Student: The site mixes exposed aromatic and aliphatic side chains with acidic and basic ones. How does a nanobody cover the greasy parts without stranding a charge? The target is a DUF7662 domain-containing protein from Bacillus: MNNINTENQYFSLQNFLGNWTEYSILLSFRQIEIIIGEALPEAAYKYQVWWVNSEISGSHASWWLDVGYEVTEVELGEFVNFRKI

The starting nanobody, numbered sequentially rather than by an antibody scheme, is: QVQLQESGGGLVQAGGSLRLSCAASGITLSKYPVAWYRQTPGKQRERIAIILLFGATFYVDSVKGRFTISRDDAKNTMYLQMNSLIPEDTAVYYCNLRPITRESDTNFWGRGTQVTVSS

Modelled complex:
Amino acid sequence: MNNINTENQYFSLQNFLGNWTEYSILLSFRQIEIIIGEALPEAAYKYQVWWVNSEISGSHASWWLDVGYEVTEVELGEFVNFRKI
Amino acid sequence: QVQLQESGGGLVQAGGSLRLSCAASGITLSKYPVAWYRQTPGKQRERIAIILLFGATFYVDSVKGRFTISRDDAKNTMYLQMNSLIPEDTAVYYCNLRPITRESDTNFWGRGTQVTVSS
């Protein structure tokens, strides 16, 4: 039954960020993939716009926005900074 | 007060090695992402290596395979091992802690240490 994996990827990042105790965290792309249990899409590696703090670029922004974080810095293919709003 | 102090710079022949150290006081290094930057005159400061809290490291292409960032939590010190040095590595090298708290809009920076690579 694979529906649990799809829910786990969204909830896993939300749970990780929701339990983070400091103001911000730098996560590598690889660490994000470990947390969500699957590879990030090609667009996340290629385009800064994939990481904008808006649902305009897709529902994946809810992964961090729904737990009160915003993306403040992206080095494509390397890391992302998440910071509390 | 947070203070970062670099050491280990100096003059070295091309092909040689140096190990830079950055000792921290007033702050626990292991709680921060840590980085090395370098700057040549007339150019912007460049991040050349970074180590994240969970151990991931990233290097700019010009130093990959030659430089290694590390830290020793017991000594509250970070390092940059620099091998196979070339004259283009000549620069002032700075250690840096990335902010993790609301109070820190500013990165913490060391004073810098000069590395000069002669041919």
């Amino acid at each position: 039954m694979n529906n649990i994996n799809t829910e786990n990827q969204y909830f896993s990042l939300q749970n990780f960020l929701g339990n983070w105790t400091e103001y911000s965290i730098l996560l590598s792309f690889r660490q994000i993939e470990i947390i969500i249990g699957e590879a990030l899409p090609e667009a996340a590696y290629k385009y800064q716009v994939w990481w904008v703090n808006s649902e305009i670029s897709g529902s994946h922004a809810s992964w961090w926005l729904d737990v009160g974080y915003e993306v403040t810095e992206v080095e494509l293919g390397e890391f992302v900074n998440f910071r509390k709003i | 007060q947070v203070q970062l102090q670099e050491s280990g710079g100096g003059l070295v022949q091309a092909g040689g090695s140096l190990r830079l150290s950055c000792a921290a006081s007033g702050i626990t290094l292991s709680k921060y992402p840590v980085a090395w930057y370098r700057q040549t005159p007339g150019k912007q400061r460049e991040r050349i290596a970074i180590i994240l809290l969970f151990g991931a490291t990233f290097y700019v292409d010009s130093v990959k395979g030659r430089f290694t960032i590390s830290r020793d939590d017991a000594k509250n010190t970070m390092y940059l091992q620099m091998n196979s040095l070339i004259p283009e590595d000549t620069a002032v090298y700075y250690c840096n802690l990335r902010p993790i708290t609301r109070e820190s809009d500013t990165n913490f920076w060391g004073r810098g240490t000069q590395v000069t690579v002669s041919s």

Tutor: We can compare each variant with the incumbent, the best design so far. All structures and binding effects here are computed from modelled interfaces, not measured.

Student: Take p.Ile100Leu + p.Arg102Ile in CDR3. Ile100 touches target Glu22 and shares a backbone hydrogen bond with Tyr23, which Arg102 also touches.

Tutor: The variant ranks worse and has no reliable pose. Losing arginine's charge near an acidic loop may matter, but the substitutions cannot be separated.

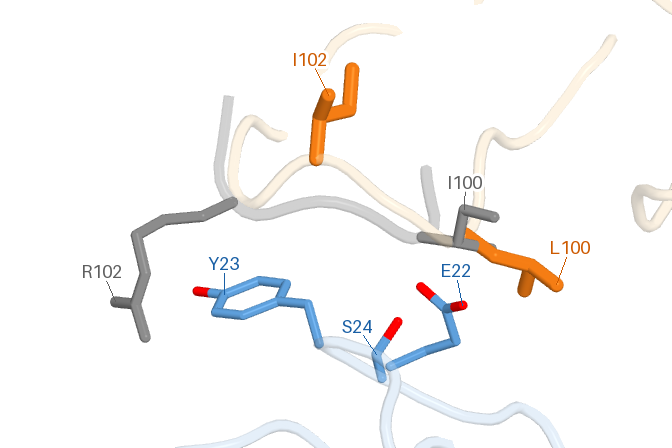
The p.Ile100Leu + p.Arg102Ile site beside target Glu22, Tyr23 and Ser24, with old side chains gray, new ones orange and target residues blue. The close-ups each come from a single predicted structure, whose polar contacts are dashed; the text follows the consensus of the predictions, so the two can differ.

Student: What about p.Ile50Ala + p.Leu52His in CDR2? Ile50 rests on target Phe79, and Leu52 on Leu26 and Ser28.

Tutor: A predicted loss, with uncertain placement. Alanine is smaller and histidine more polar, so hydrophobic cover of the target's strands probably suffers.

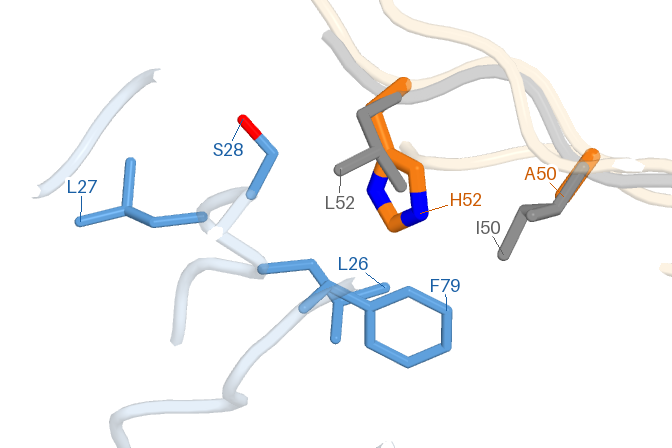
Variant p.Ile50Ala + p.Leu52His, overlaid on the incumbent's pose, with target Leu26, Ser28 and Phe79.

Student: And p.Phe58Tyr + p.Ile100Tyr? Phe58, in CDR2, lies against target Ser28, Glu78 and Phe79, while Ile100 sits by Glu22 and Tyr23.

Tutor: This ranks worse, with no dependable binding geometry. Either the added hydroxyl at 58 or the bulky ring at 100 could be hard to accommodate.

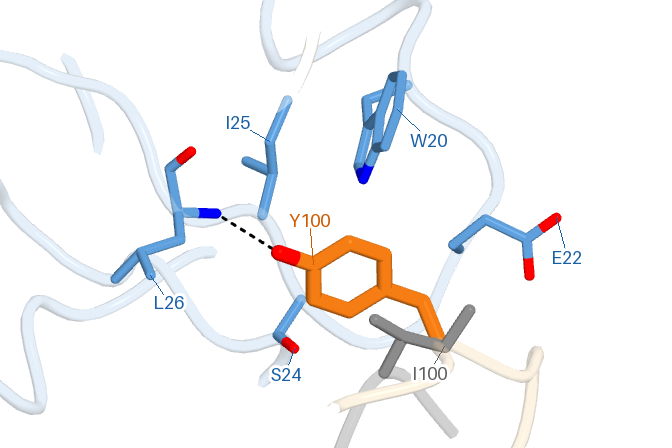
The p.Ile100Tyr site with target Trp20, Glu22 and Ser24.

Student: How does p.Leu53Ile fare? Leu53, in CDR2, touches target Trp20.

Tutor: It is predicted to bind more tightly and becomes the incumbent. Ile53 keeps Trp20 and also reaches Ile25. Branching closer to the backbone seems to fit the same hydrophobic volume better to this patch.

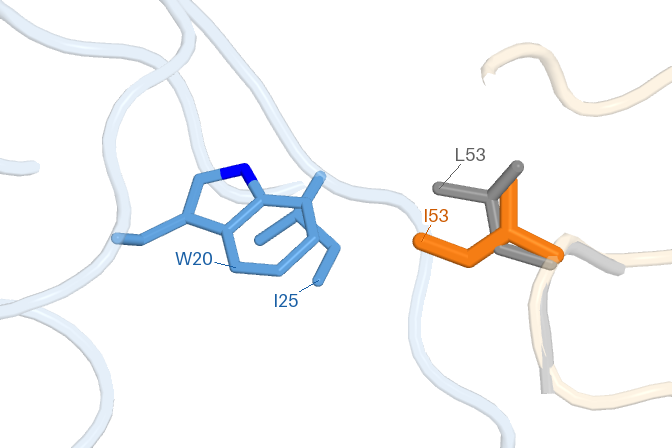
The p.Leu53Ile site with target Trp20 and Ile25.

Student: Consider p.Phe58Arg + p.Ile100Asn, replacing the ring on target Phe79 and the side chain beside Glu22.

Tutor: That ranks far worse, and its pose is unresolved. Arginine might seem suited to target Glu78, but it gives up aromatic packing that may matter more. Asn100 could also contribute.

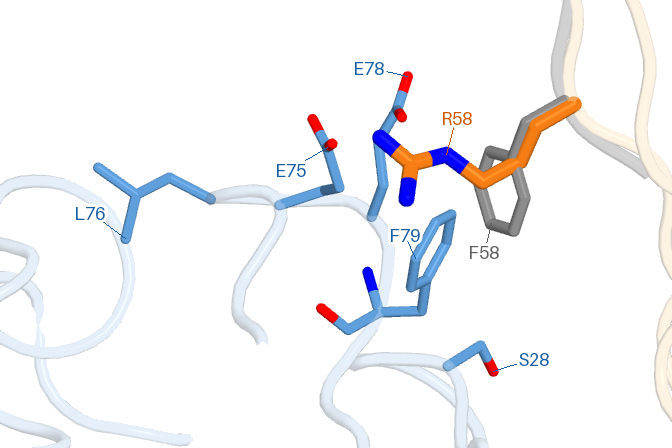
Variant p.Phe58Arg + p.Ile100Asn, overlaid on the incumbent's pose, showing position 58 with target Ser28, Glu78 and Phe79.

Student: What of p.Ile50Arg + p.Ala56Met? Ile50 contacts target Phe79, and Ala56, also in CDR2, only grazes Ser28.

Tutor: The predicted loss is large, with no trustworthy pose. Both side chains grow, so crowding is plausible, as is the cost of burying a charge against Phe79.

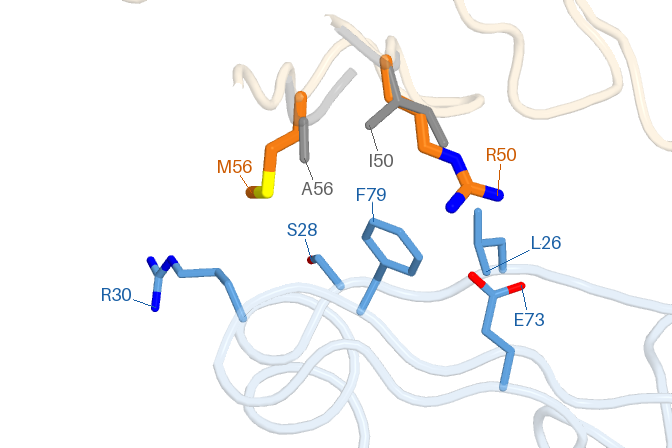
Variant p.Ile50Arg + p.Ala56Met, overlaid on the incumbent's pose, with target Ser28, Arg30 and Phe79.

Student: Then p.Phe54Ser + p.Arg98Lys? Phe54, in CDR2, nestles among target Phe16, Trp20, Leu27 and Gln31. Arg98, in CDR3, forms a salt bridge with Glu73.

Tutor: It is predicted to bind far more weakly and cannot be placed reliably. Serine cannot fill the ring's space, which is my main suspicion, though lysine also changes the salt bridge's reach and geometry.

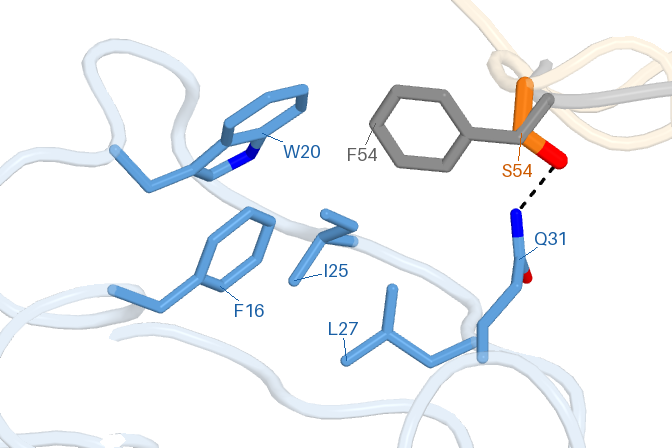
The p.Phe54Ser site with target Phe16, Trp20, Leu27 and Gln31.

Student: And p.Phe58Lys + p.Asp105Trp? Phe58 covers target Phe79 beside Glu78, whereas Asp105, in CDR3, has no stable partner.

Tutor: Far worse in the ranking, with the pose in doubt. Again a positive charge may be a poor trade for the ring, although the bulky tryptophan could disturb CDR3.

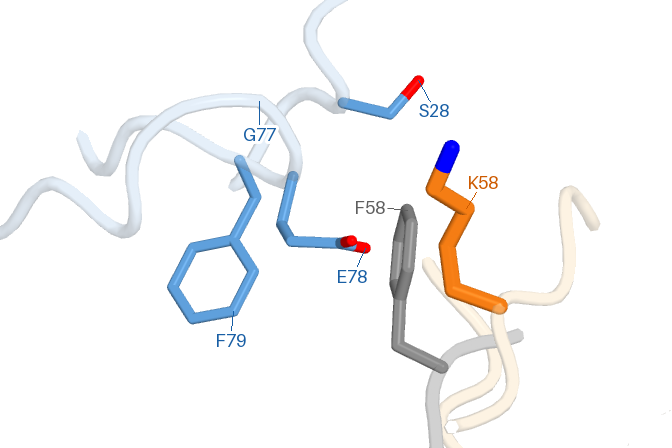
The p.Phe58Lys site with target Ser28, Glu78 and Phe79.

Student: What happens with p.Leu52Phe + p.Ile53Met? Leu52 meets target Leu26 and Ser28, and Ile53 meets Trp20 and Ile25.

Tutor: A large predicted loss, without a settled pose. Both replacements are hydrophobic, which suggests that shape matters here too.

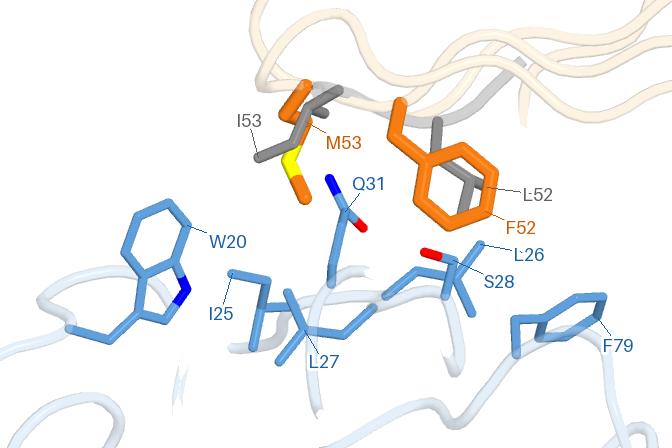
The p.Leu52Phe + p.Ile53Met site with target Trp20, Ile25, Leu26 and Ser28.

Student: How about p.Ala56Asp + p.Ile100Ser? Ala56 brushes target Ser28, and Ile100 has its Glu22 contact and backbone bond to Tyr23.

Tutor: This ranks far better, and both substitutions carry forward. Asp56 sits against Ser28 and hydrogen-bonds to it. Ser100 only skims Glu22, Tyr23 and Ser24, and the binder's Phe54 loses contact with Trp20. The new hydrogen bond, near the target's positive Arg30, is a plausible cause, but neither substitution is isolated.

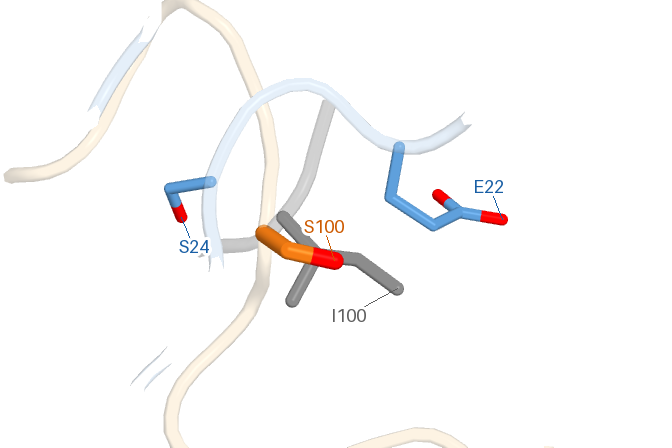
The p.Ile100Ser site with target Glu22 and Ser24.

Student: Now p.Phe58Ile + p.Arg98Ala, changing the ring on target Phe79 and the salt bridge to Glu73?

Tutor: Predicted binding is far weaker, and no clear pose emerges. Alanine cannot pair with Glu73, and isoleucine lacks a flat aromatic face. Either could be responsible.

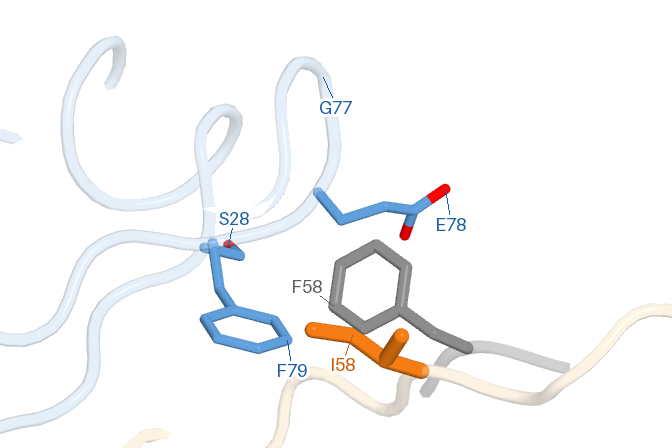
The p.Phe58Ile site with target Ser28, Glu78 and Phe79.

Student: What about p.Pro99Lys + p.Thr106Asp? Neither CDR3 residue holds a steady target contact in the incumbent.

Tutor: It is a predicted gain, and this becomes the incumbent. The new residues make no steady contact either. However, the binder's Ser100 now hydrogen-bonds to the backbone of target Tyr23, and the backbones of Thr101 and Arg102 bond to target Arg83. The effect looks indirect, perhaps because removing proline lets the loop settle differently.

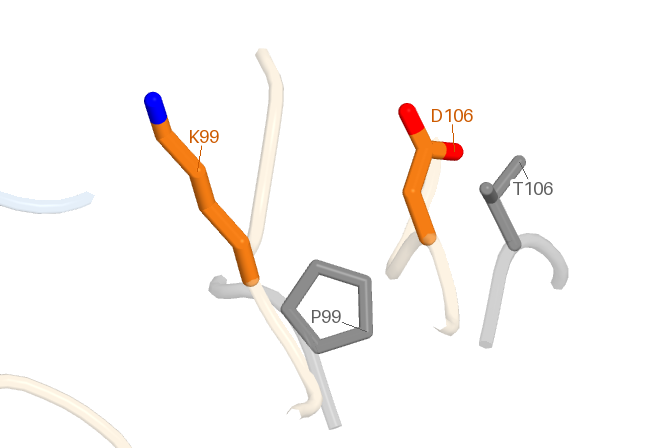
The p.Pro99Lys + p.Thr106Asp site, with no target residue close enough to draw.

Student: And p.Tyr32Phe + p.Leu52Val? Tyr32, in CDR1, grazes target Glu22. Leu52 now spans Leu26, Ser28 and Phe79.

Tutor: The variant ranks worse. Phe32 leans on Glu22, while Val52 keeps Leu26 and Phe79 but loses Ser28. Framework Arg47 gains a salt bridge to target Glu73. Ser100 gains a hydrogen bond to Ser24 but loses its packing there and its bonds to the Tyr23 and Ser24 backbones. Valine's shorter reach or that CDR3 shift could explain the loss.

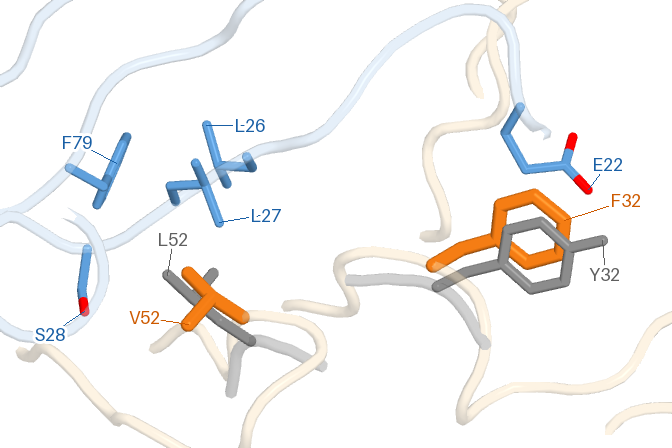
The p.Tyr32Phe + p.Leu52Val site with target Glu22, Leu26, Ser28 and Phe79.

Student: Take p.Ser100Ile + p.Ser104Val. Ser100 lies against target Tyr23 and Ser24, bonding to their backbones, and Ser104 just reaches Arg83.

Tutor: It is predicted to bind more weakly. Ile100 still touches both residues but has no hydroxyl to bond with, and Val104 merely brushes Tyr23. The binder's Thr101 and Arg102 lose their bonds to Arg83, and Asp105 loses its bond to target Asn81. The loop's polar network seems to depend on one or both serines.

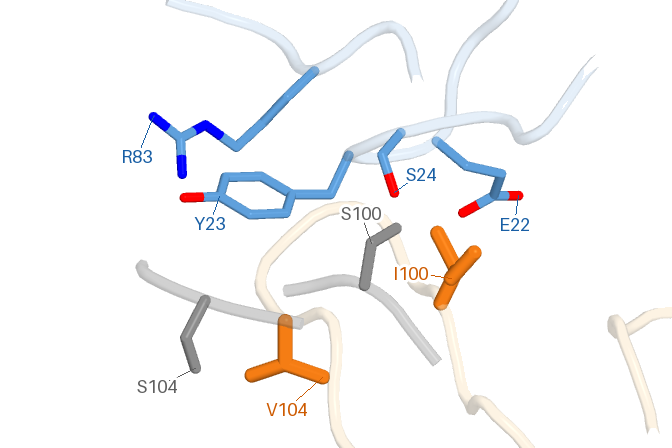
The p.Ser100Ile + p.Ser104Val site with target Tyr23, Ser24 and Arg83.

Student: What does p.Leu52Ile do alone, where leucine spans target Leu26, Ser28 and Phe79?

Tutor: It ranks worse. Ile52 keeps Leu26 and Ser28 and adds Leu27, but loses Phe79, while the binder's Phe54 gains target Ile25. The swap that helps at 53 hurts here, probably because leucine's shape better bridges the neighboring strands.

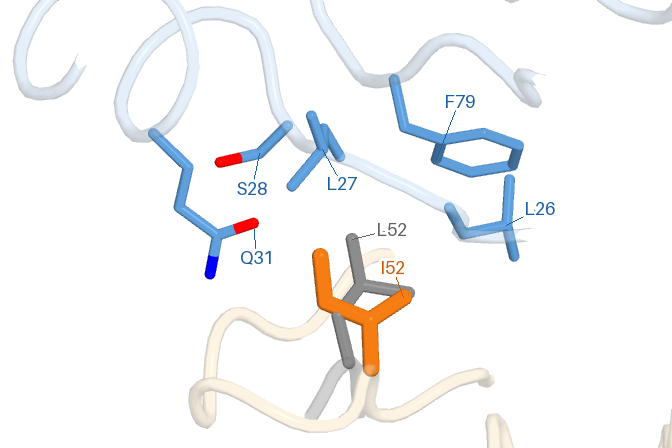
The p.Leu52Ile site with target Leu26, Leu27, Ser28 and Phe79.

Student: And p.Pro33Ile? Pro33, in CDR1, rests against target Leu26.

Tutor: The predicted loss is large, and the pose is unreliable. Proline's compact ring may both fit Leu26 and hold the backbone in shape, though no contacts are available to confirm that.

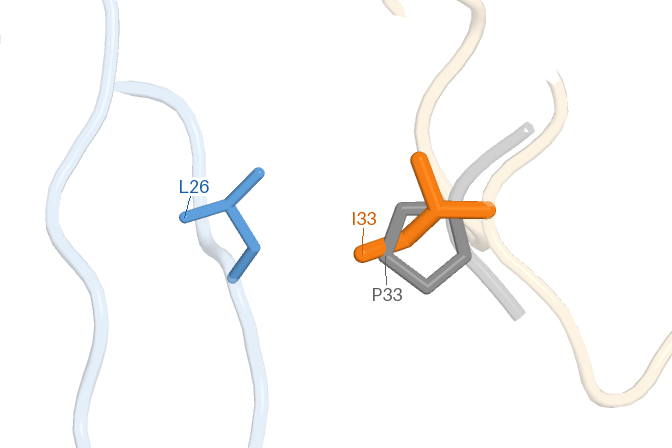
The p.Pro33Ile site with target Leu26.

Student: Which design comes out best?

Tutor: The one carrying p.Leu53Ile + p.Ala56Asp + p.Pro99Lys + p.Ile100Ser + p.Thr106Asp. It ranks far better than the start, with a confidently predicted interface: QVQLQESGGGLVQAGGSLRLSCAASGITLSKYPVAWYRQTPGKQRERIAIILIFGDTFYVDSVKGRFTISRDDAKNTMYLQMNSLIPEDTAVYYCNLRKSTRESDDNFWGRGTQVTVSS

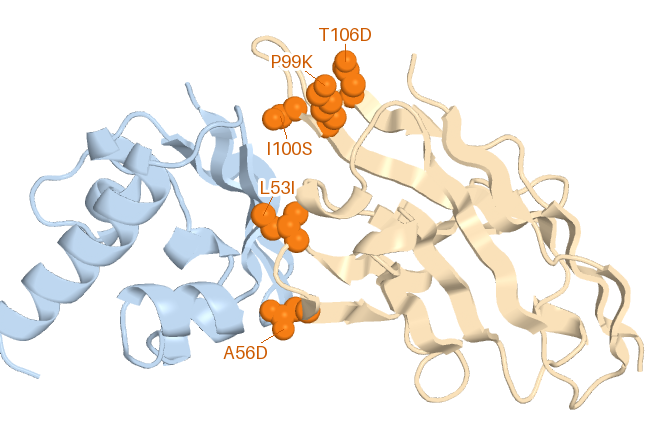
The whole final complex, target pale blue and binder pale orange, with side chains that differ from the start as orange spheres.

Student: So what does this target want from a binder?

Tutor: The predictions favor a closely fitted hydrophobic center. Single substitutions support Pro33 against target Leu26, Leu52 across Leu26 and Phe79, and Ile53 against Trp20 and Ile25. Paired substitutions suggest, less firmly, keeping Ile50, Phe54 against target Phe16 and Leu27, and Phe58 on Phe79.

Around that center they favor matched polar groups: Asp56 bonding to target Ser28 and pairing with Arg30, Arg98 pairing with Glu73, and a small hydroxyl-bearing Ser100 against the Tyr23 and Ser24 backbones. CDR3 also offers backbone bonds to Arg83, while Asp105 engages Ser24, Asn81 and Arg83.

They argue against positive charges at binder positions 50 and 58, shrinking Phe54, replacing the CDR3 serines with hydrophobic residues, and treating similar hydrophobic side chains as interchangeable.